Designing a nanobody against a Bacillus Knr4/Smi1-like protein

The target was a Knr4/Smi1-like domain-containing protein from Bacillus: MDNIFHKYIEDMDLEQPTSLENITVIESQLNISFPTDYISFMLESNGAEGAIGENGYLQLWSIDVLIQHNEGYEVKEFAPGVTLFGSDGGNVAYGFFEKGGETQIIEIPLMGMDLDEMAVISNTFVDFLDCLYNEE

The starting binder was this nanobody, numbered sequentially rather than by an antibody scheme: ELQLVESGGGLVQAGGSLTVSCAASGRTISDFGWGWSRQAPGKERELVAGIDVSGLTYYADTVKGRFTISRDNAKNTLYLQMNSLKPEDTAMYYCAASTNKYFFGGYDYWGQGTQVTVSG

All structures and rankings were computed, so they describe the predicted quality of an interface and were never checked by experiment.

The first design made two replacements in the binder, Leu56→Ile in CDR2 and Phe104→Pro in CDR3, and ranked far lower than the start. Leu56 had rested against the target's Trp61 and His69, and Phe104 against its Met111. No reliable pose emerged, leaving no new contacts to inspect. Isoleucine's different branching or proline's constrained backbone may have spoiled the fit. The start remained the incumbent, the best design so far.

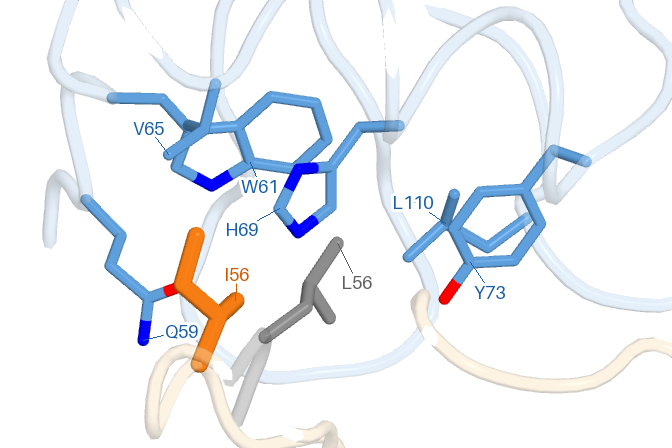
Leu56→Ile, with the old side chain in gray, the new one in orange and target residues, including Trp61 and His69, in blue. Dashes in these pictures mark polar contacts in a single prediction; the text follows the consensus of the predictions, so the two can differ.

Next came Ser54→Tyr and Tyr58→Glu, both in CDR2, and the design ranked much worse. Ser54 had touched the target's Gln68 and hydrogen-bonded to its His69, while Tyr58 had covered target Gly90 and Met111. The nanobody could no longer be placed with confidence, perhaps because a large ring crowded the target's helix, or because a charge suited the methionine poorly.

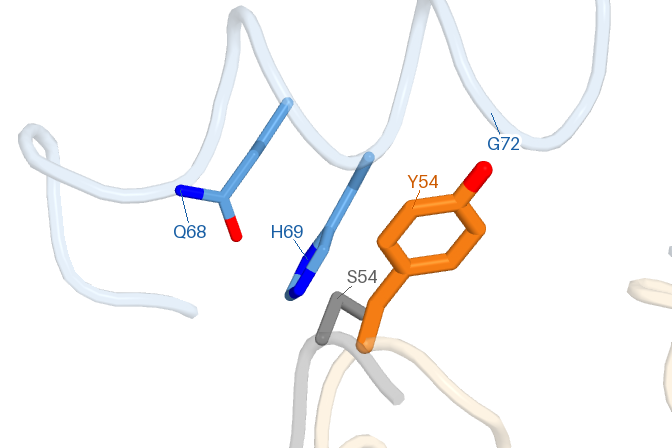
Ser54→Tyr beside target Gln68, His69 and Gly72.

With Tyr58→Asn and Tyr59→Gln, the nanobody ranked far below the incumbent. Next to Tyr58's contact with target Gly90 and Met111, binder Tyr59 had formed a hydrogen bond with target Gly89, backbone to backbone. Glutamine could in principle keep such a bond, which cast some suspicion on the missing ring at 58, but there was no dependable pose to check.

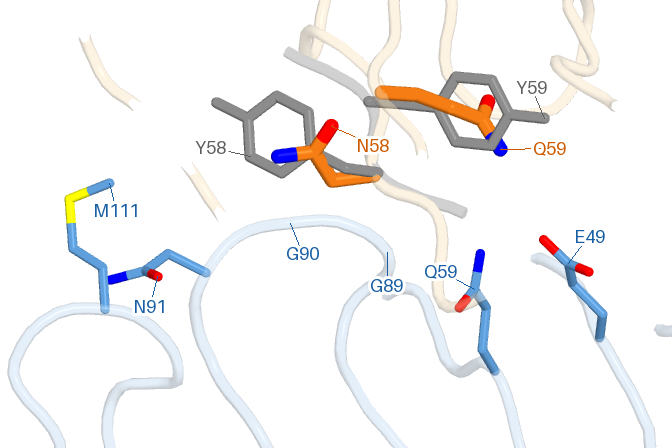
Tyr58→Asn and Tyr59→Gln near target Gly89, Gly90 and Met111.

The pairing of Ser54→Asp with Gly106→Asn ranked higher. Where serine had hydrogen-bonded to the target's His69, aspartate bonded to its Gln68 and still lay against that residue. A short carboxylate is a reasonable partner for a glutamine amide. Position 106, in CDR3, made no lasting target contact before or after, though an indirect contribution could not be excluded. Both replacements were carried forward.

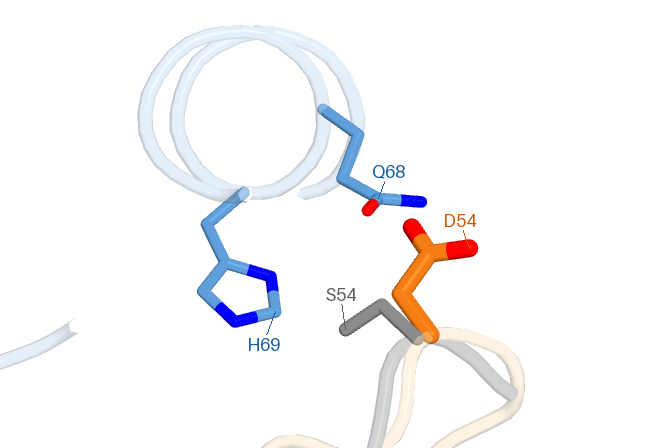
Ser54→Asp beside target Gln68 and His69.

On this new incumbent, Tyr58→Phe and Phe104→Pro ranked much lower. Both original rings had leaned on the target's Met111, and Tyr58 on its Gly90 too. The prediction gave no trustworthy arrangement afterward. Trading a ring for proline was chemically more drastic than removing a hydroxyl, but the two effects were not separated.

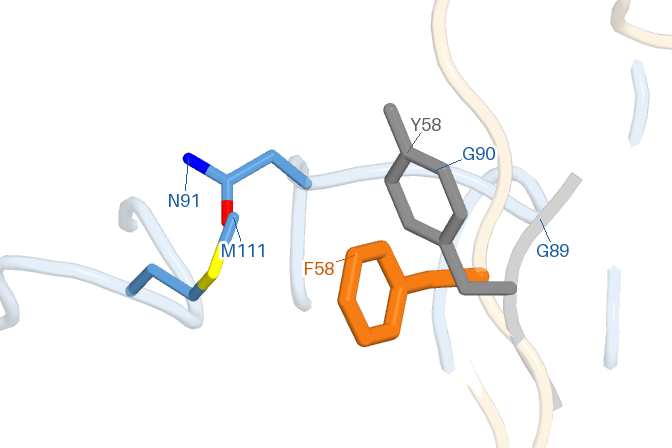
Tyr58→Phe near target Gly90, Asn91 and Met111.

A design carrying Asp54→Ile and Leu56→Ser ranked far worse. Asp54 had bonded to target Gln68, and Leu56 had nestled among target Trp61, His69 and Leu110. Isoleucine's side chain cannot hydrogen-bond, and serine offers little nonpolar surface, so either change might explain why no convincing pose was found.

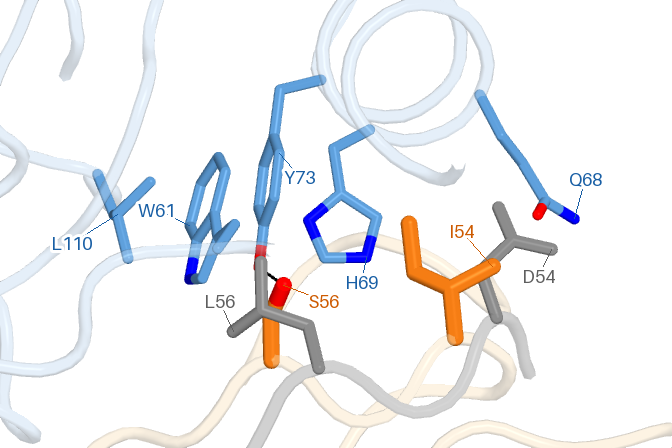
Asp54→Ile and Leu56→Ser with target Trp61, Gln68, His69 and Leu110.

Leu56→Tyr was then combined with Phe103→Ser, and the design ranked better than the incumbent. Tyrosine kept the target's Trp61 and His69, gave up its Leu110, reached its Gln59 and Val65, and hydrogen-bonded to its Ser62 backbone. In CDR3, Phe103 had touched target Met111, whereas serine lay against target Gly72 and Tyr73 and bonded to the Gly72 backbone.

The pose shifted as well. The binder's framework Leu47 met target Met111, its Asp52 switched hydrogen-bond partners from target Tyr73 to His69, and its Asp54 left target Gln68 for Val65. The new bonds to the target's backbone plausibly helped, but credit belonged to the pair, and both replacements were kept.

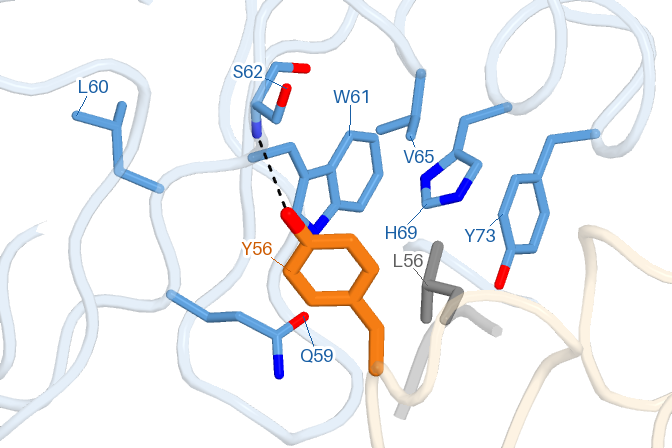
Leu56→Tyr among target Gln59, Trp61, Ser62, Val65 and His69.

The following design, with Ile29→Phe and Gly105→Arg, ranked higher. Gly105 in CDR3 had only grazed the target's Met111, but arginine stretched along its Tyr73 and Phe78. A long side chain with a flat, positive tip suits aromatic rings, and this may have outweighed the loss of a hydrogen bond between binder Asp54 and target His69. Position 29 in CDR1 had no consistent target contact in either form, so its share was unknown. This design became the incumbent.

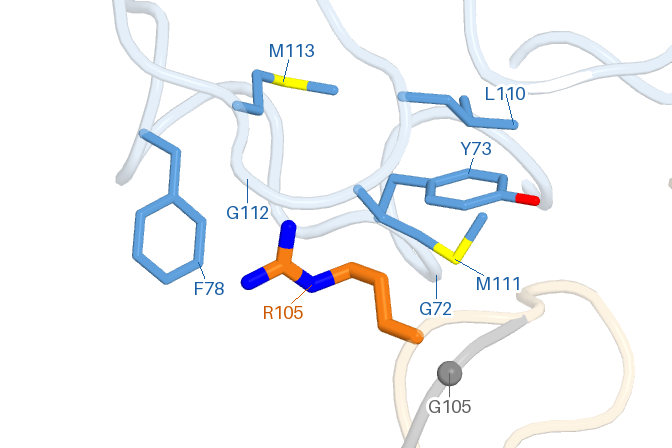
Gly105→Arg near target Tyr73, Phe78 and Met111.

Tyr56→Phe together with Arg105→Gln ranked far lower. Phenylalanine kept the ring's packing partners but, having no hydroxyl, lost the bond to the target's Ser62 backbone. Glutamine touched target Tyr73 but no longer Phe78, and binder Asp54 came away from target Val65. The hydroxyl, arginine's reach, or both appeared to matter.

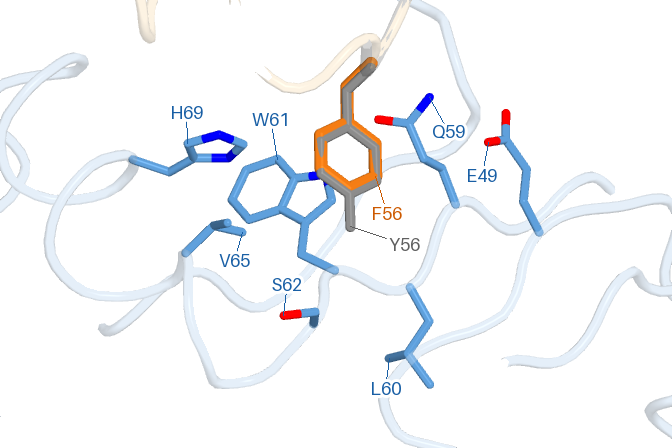
Tyr56→Phe beside target Trp61, Ser62, Val65 and His69.

When Asp54→Glu was joined by Tyr56→Arg, the design ranked much worse. Both original residues had touched the target's Val65, with Tyr56 also fitting against its Trp61 and bonding to its Ser62. The new complex was too uncertain to read. Two long, charged side chains may have been hard to accommodate on this partly nonpolar surface.

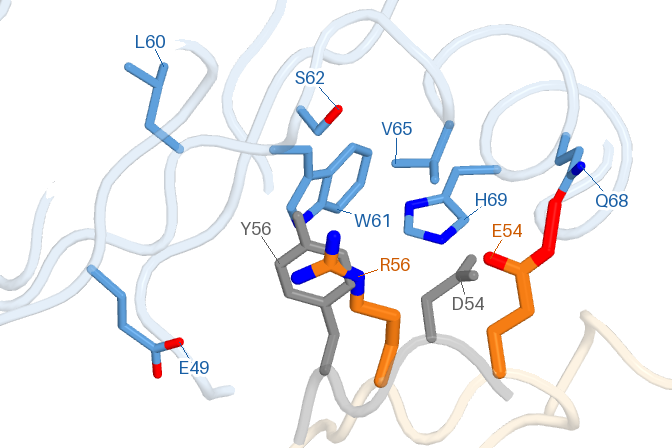
Asp54→Glu and Tyr56→Arg with target Trp61, Val65, Gln68 and His69.

Two threonines, from Tyr58→Thr and Tyr59→Thr, left the design ranking far lower. Tyr58 had spanned target Gly90, Asn91 and Met111; threonine kept the methionine contact and bonded to the Gly90 backbone. The backbone of binder residue 59 exchanged target Gly89 for Gly90 and Asn91. Among other changes, binder Thr57 and Lys64 lost their hydrogen bonds to target Gln59 and Asp88, respectively. The segment seemed to have slipped, at a cost its new bonds did not repay.

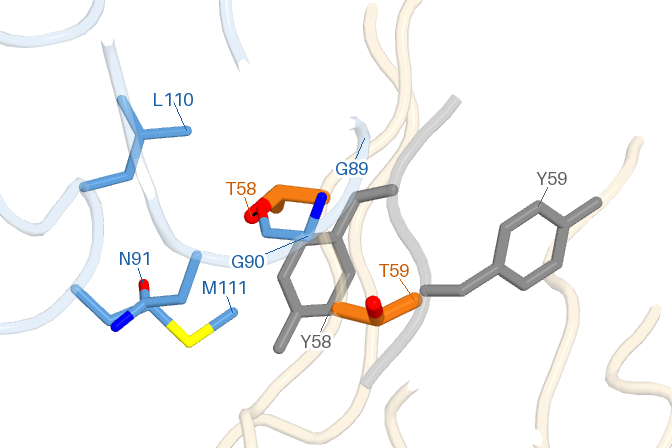
Tyr58→Thr and Tyr59→Thr along target Gly89, Gly90, Asn91 and Met111.

Tyr58→Phe and Phe104→Pro came up again, now on the current incumbent, and ranked far worse. This time the contacts could be read, and Phe58 retained all of tyrosine's packing partners. Phe104's backbone had hydrogen-bonded to target Tyr73, but proline made no stable contact, and binder Arg105 also lost Tyr73. That pointed toward proline, which lacks a backbone NH and restricts loop shape, without clearing Phe58.

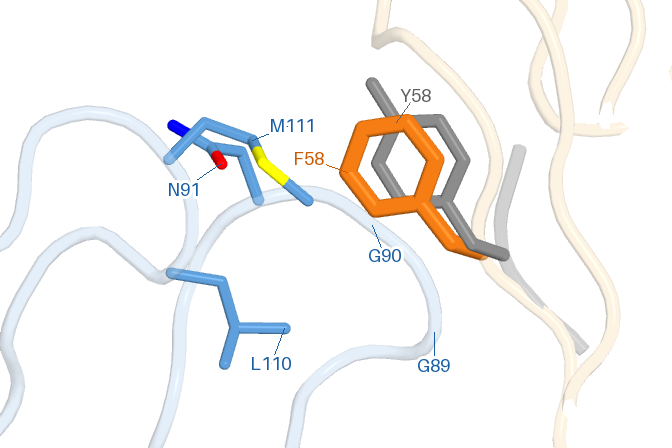
Tyr58→Phe against target Gly90, Asn91 and Met111.

The design with Thr57→Ser in CDR2 and Asn100→His in CDR3 ranked much lower. Serine preserved threonine's backbone bond to target Gln59. Asn100 had sat against target Gly72 and bonded to its backbone, whereas histidine merely brushed target Glu74. Binder Phe104 lost its bond to target Tyr73 and touched Met111 instead, while binder Leu47 left that methionine. The bulkier histidine may have unsettled CDR3.

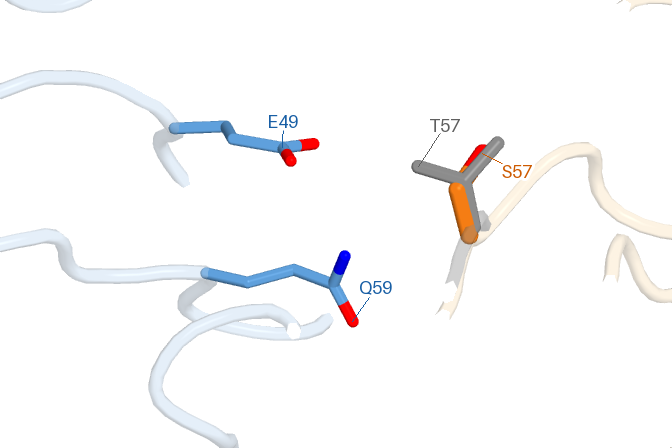
Thr57→Ser near target Glu49 and Gln59.

Phe104→Tyr and Arg105→His followed, ranking far below the incumbent. Tyr104 kept the backbone bond to target Tyr73 and added contact with that residue and target Leu110. His105, however, only skimmed target Gly72 and Tyr73, where arginine had covered Tyr73 and Phe78. Losing arginine's length or charge seemed the likelier cause.

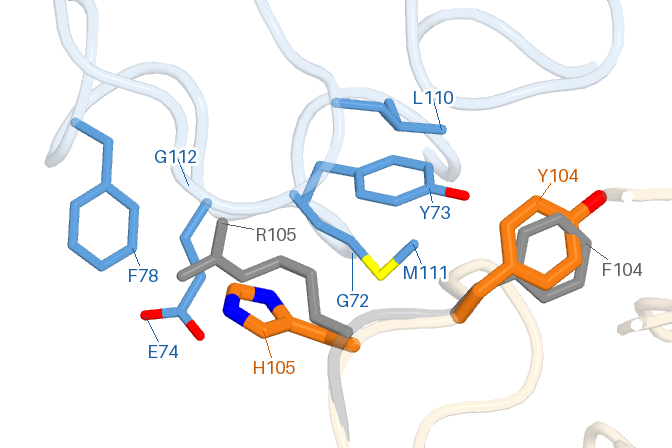
Phe104→Tyr and Arg105→His with target Tyr73, Phe78 and Leu110.

Combining Tyr56→Met with Ser103→Asp gave a design that ranked much worse. Methionine retained the target's Trp61 and His69 but lost its Gln59, Val65 and Ser62. Asp103 still touched target Tyr73, but gave up the Gly72 bond and brought a negative charge close to target Glu74. Binder Phe104 also lost its backbone bond. Poorer packing and repulsion could both have outweighed the contacts gained elsewhere.

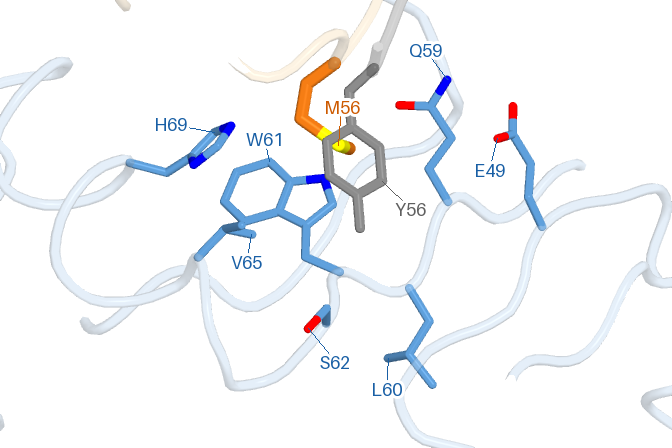
Tyr56→Met among target Gln59, Trp61, Ser62, Val65 and His69.

With Lys101→Gly and Phe104→Glu in CDR3, the nanobody ranked far lower. Position 101 had no persistent target contact either way. Glu104 hydrogen-bonded to target Tyr73, as phenylalanine's backbone had, and touched target Met111, but binder Ser103 lost its hold on target Gly72 and Tyr73. Binder Asp61 also came close to the like-charged target Asp88. A more flexible or more negative loop may have seated the binder less well.

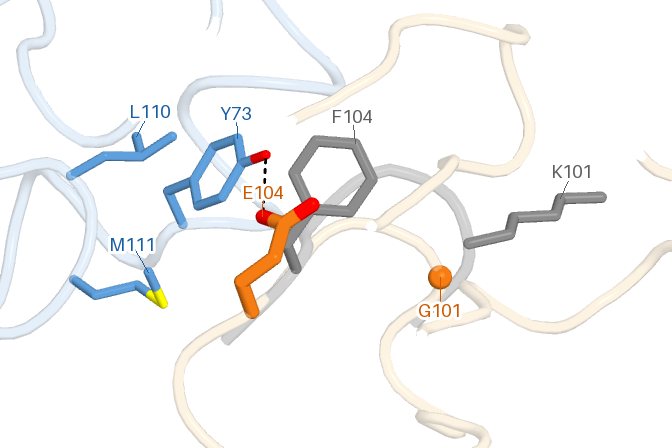
Lys101→Gly and Phe104→Glu with target Tyr73, Leu110 and Met111.

A design with Tyr58→Asn and Asn100→Trp ranked far worse. Asn58 bonded to the target's Gly90 backbone but lost tyrosine's contacts with its Asn91 and Met111. Trp100 lay against target Glu74, abandoning asparagine's bond to Gly72, and binder Asp61 again approached target Asp88. Either replacement could have accounted for the drop.

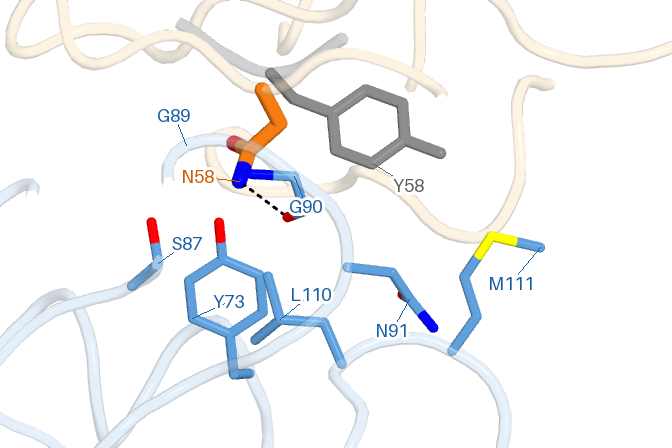
Tyr58→Asn near target Gly90, Asn91 and Met111.

The best design overall therefore carried Ile29→Phe, Ser54→Asp, Leu56→Tyr, Phe103→Ser, Gly105→Arg and Gly106→Asn. It ranked far higher than the start, and its interface was predicted with confidence.

Its sequence was: ELQLVESGGGLVQAGGSLTVSCAASGRTFSDFGWGWSRQAPGKERELVAGIDVDGYTYYADTVKGRFTISRDNAKNTLYLQMNSLKPEDTAMYYCAASTNKYSFRNYDYWGQGTQVTVSG

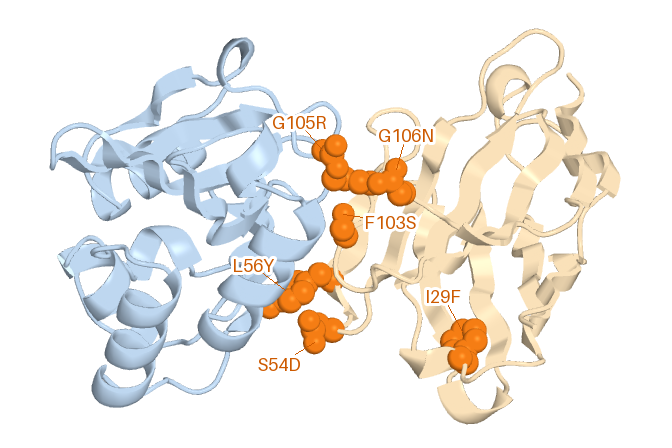
The whole final complex, with the target pale blue, the binder pale orange and side chains that differ from the start as orange spheres.

So what did this target want from a binder? Replacements always came in pairs, so preferences at single positions remained inferences. In CDR2, the predictions favored a short polar residue such as aspartate at 54, and tyrosine at 56, with its ring against target Trp61, Val65 and His69 and its hydroxyl able to reach the Ser62 backbone. They favored keeping Tyr58 over target Gly90, Asn91 and Met111, flanked by backbone bonds from binder 57 and 59 to target Gln59 and Gly89. Binder Asp52 bonded to target His69, while the framework added Leu47 against target Met111 and a salt bridge from Lys64 to target Asp88.

In CDR3, the predictions favored small polar residues, Asn100 and Ser103, bonding to the target's Gly72 backbone, Phe104 offering its backbone to target Tyr73, and Arg105 lying across target Tyr73 and Phe78. The things to avoid, judging from the designs that ranked lower, were larger residues at 54 or 100, giving up tyrosine at 56 or 58, proline at 104, a shorter side chain at 105, and acidic residues at 103 or 104.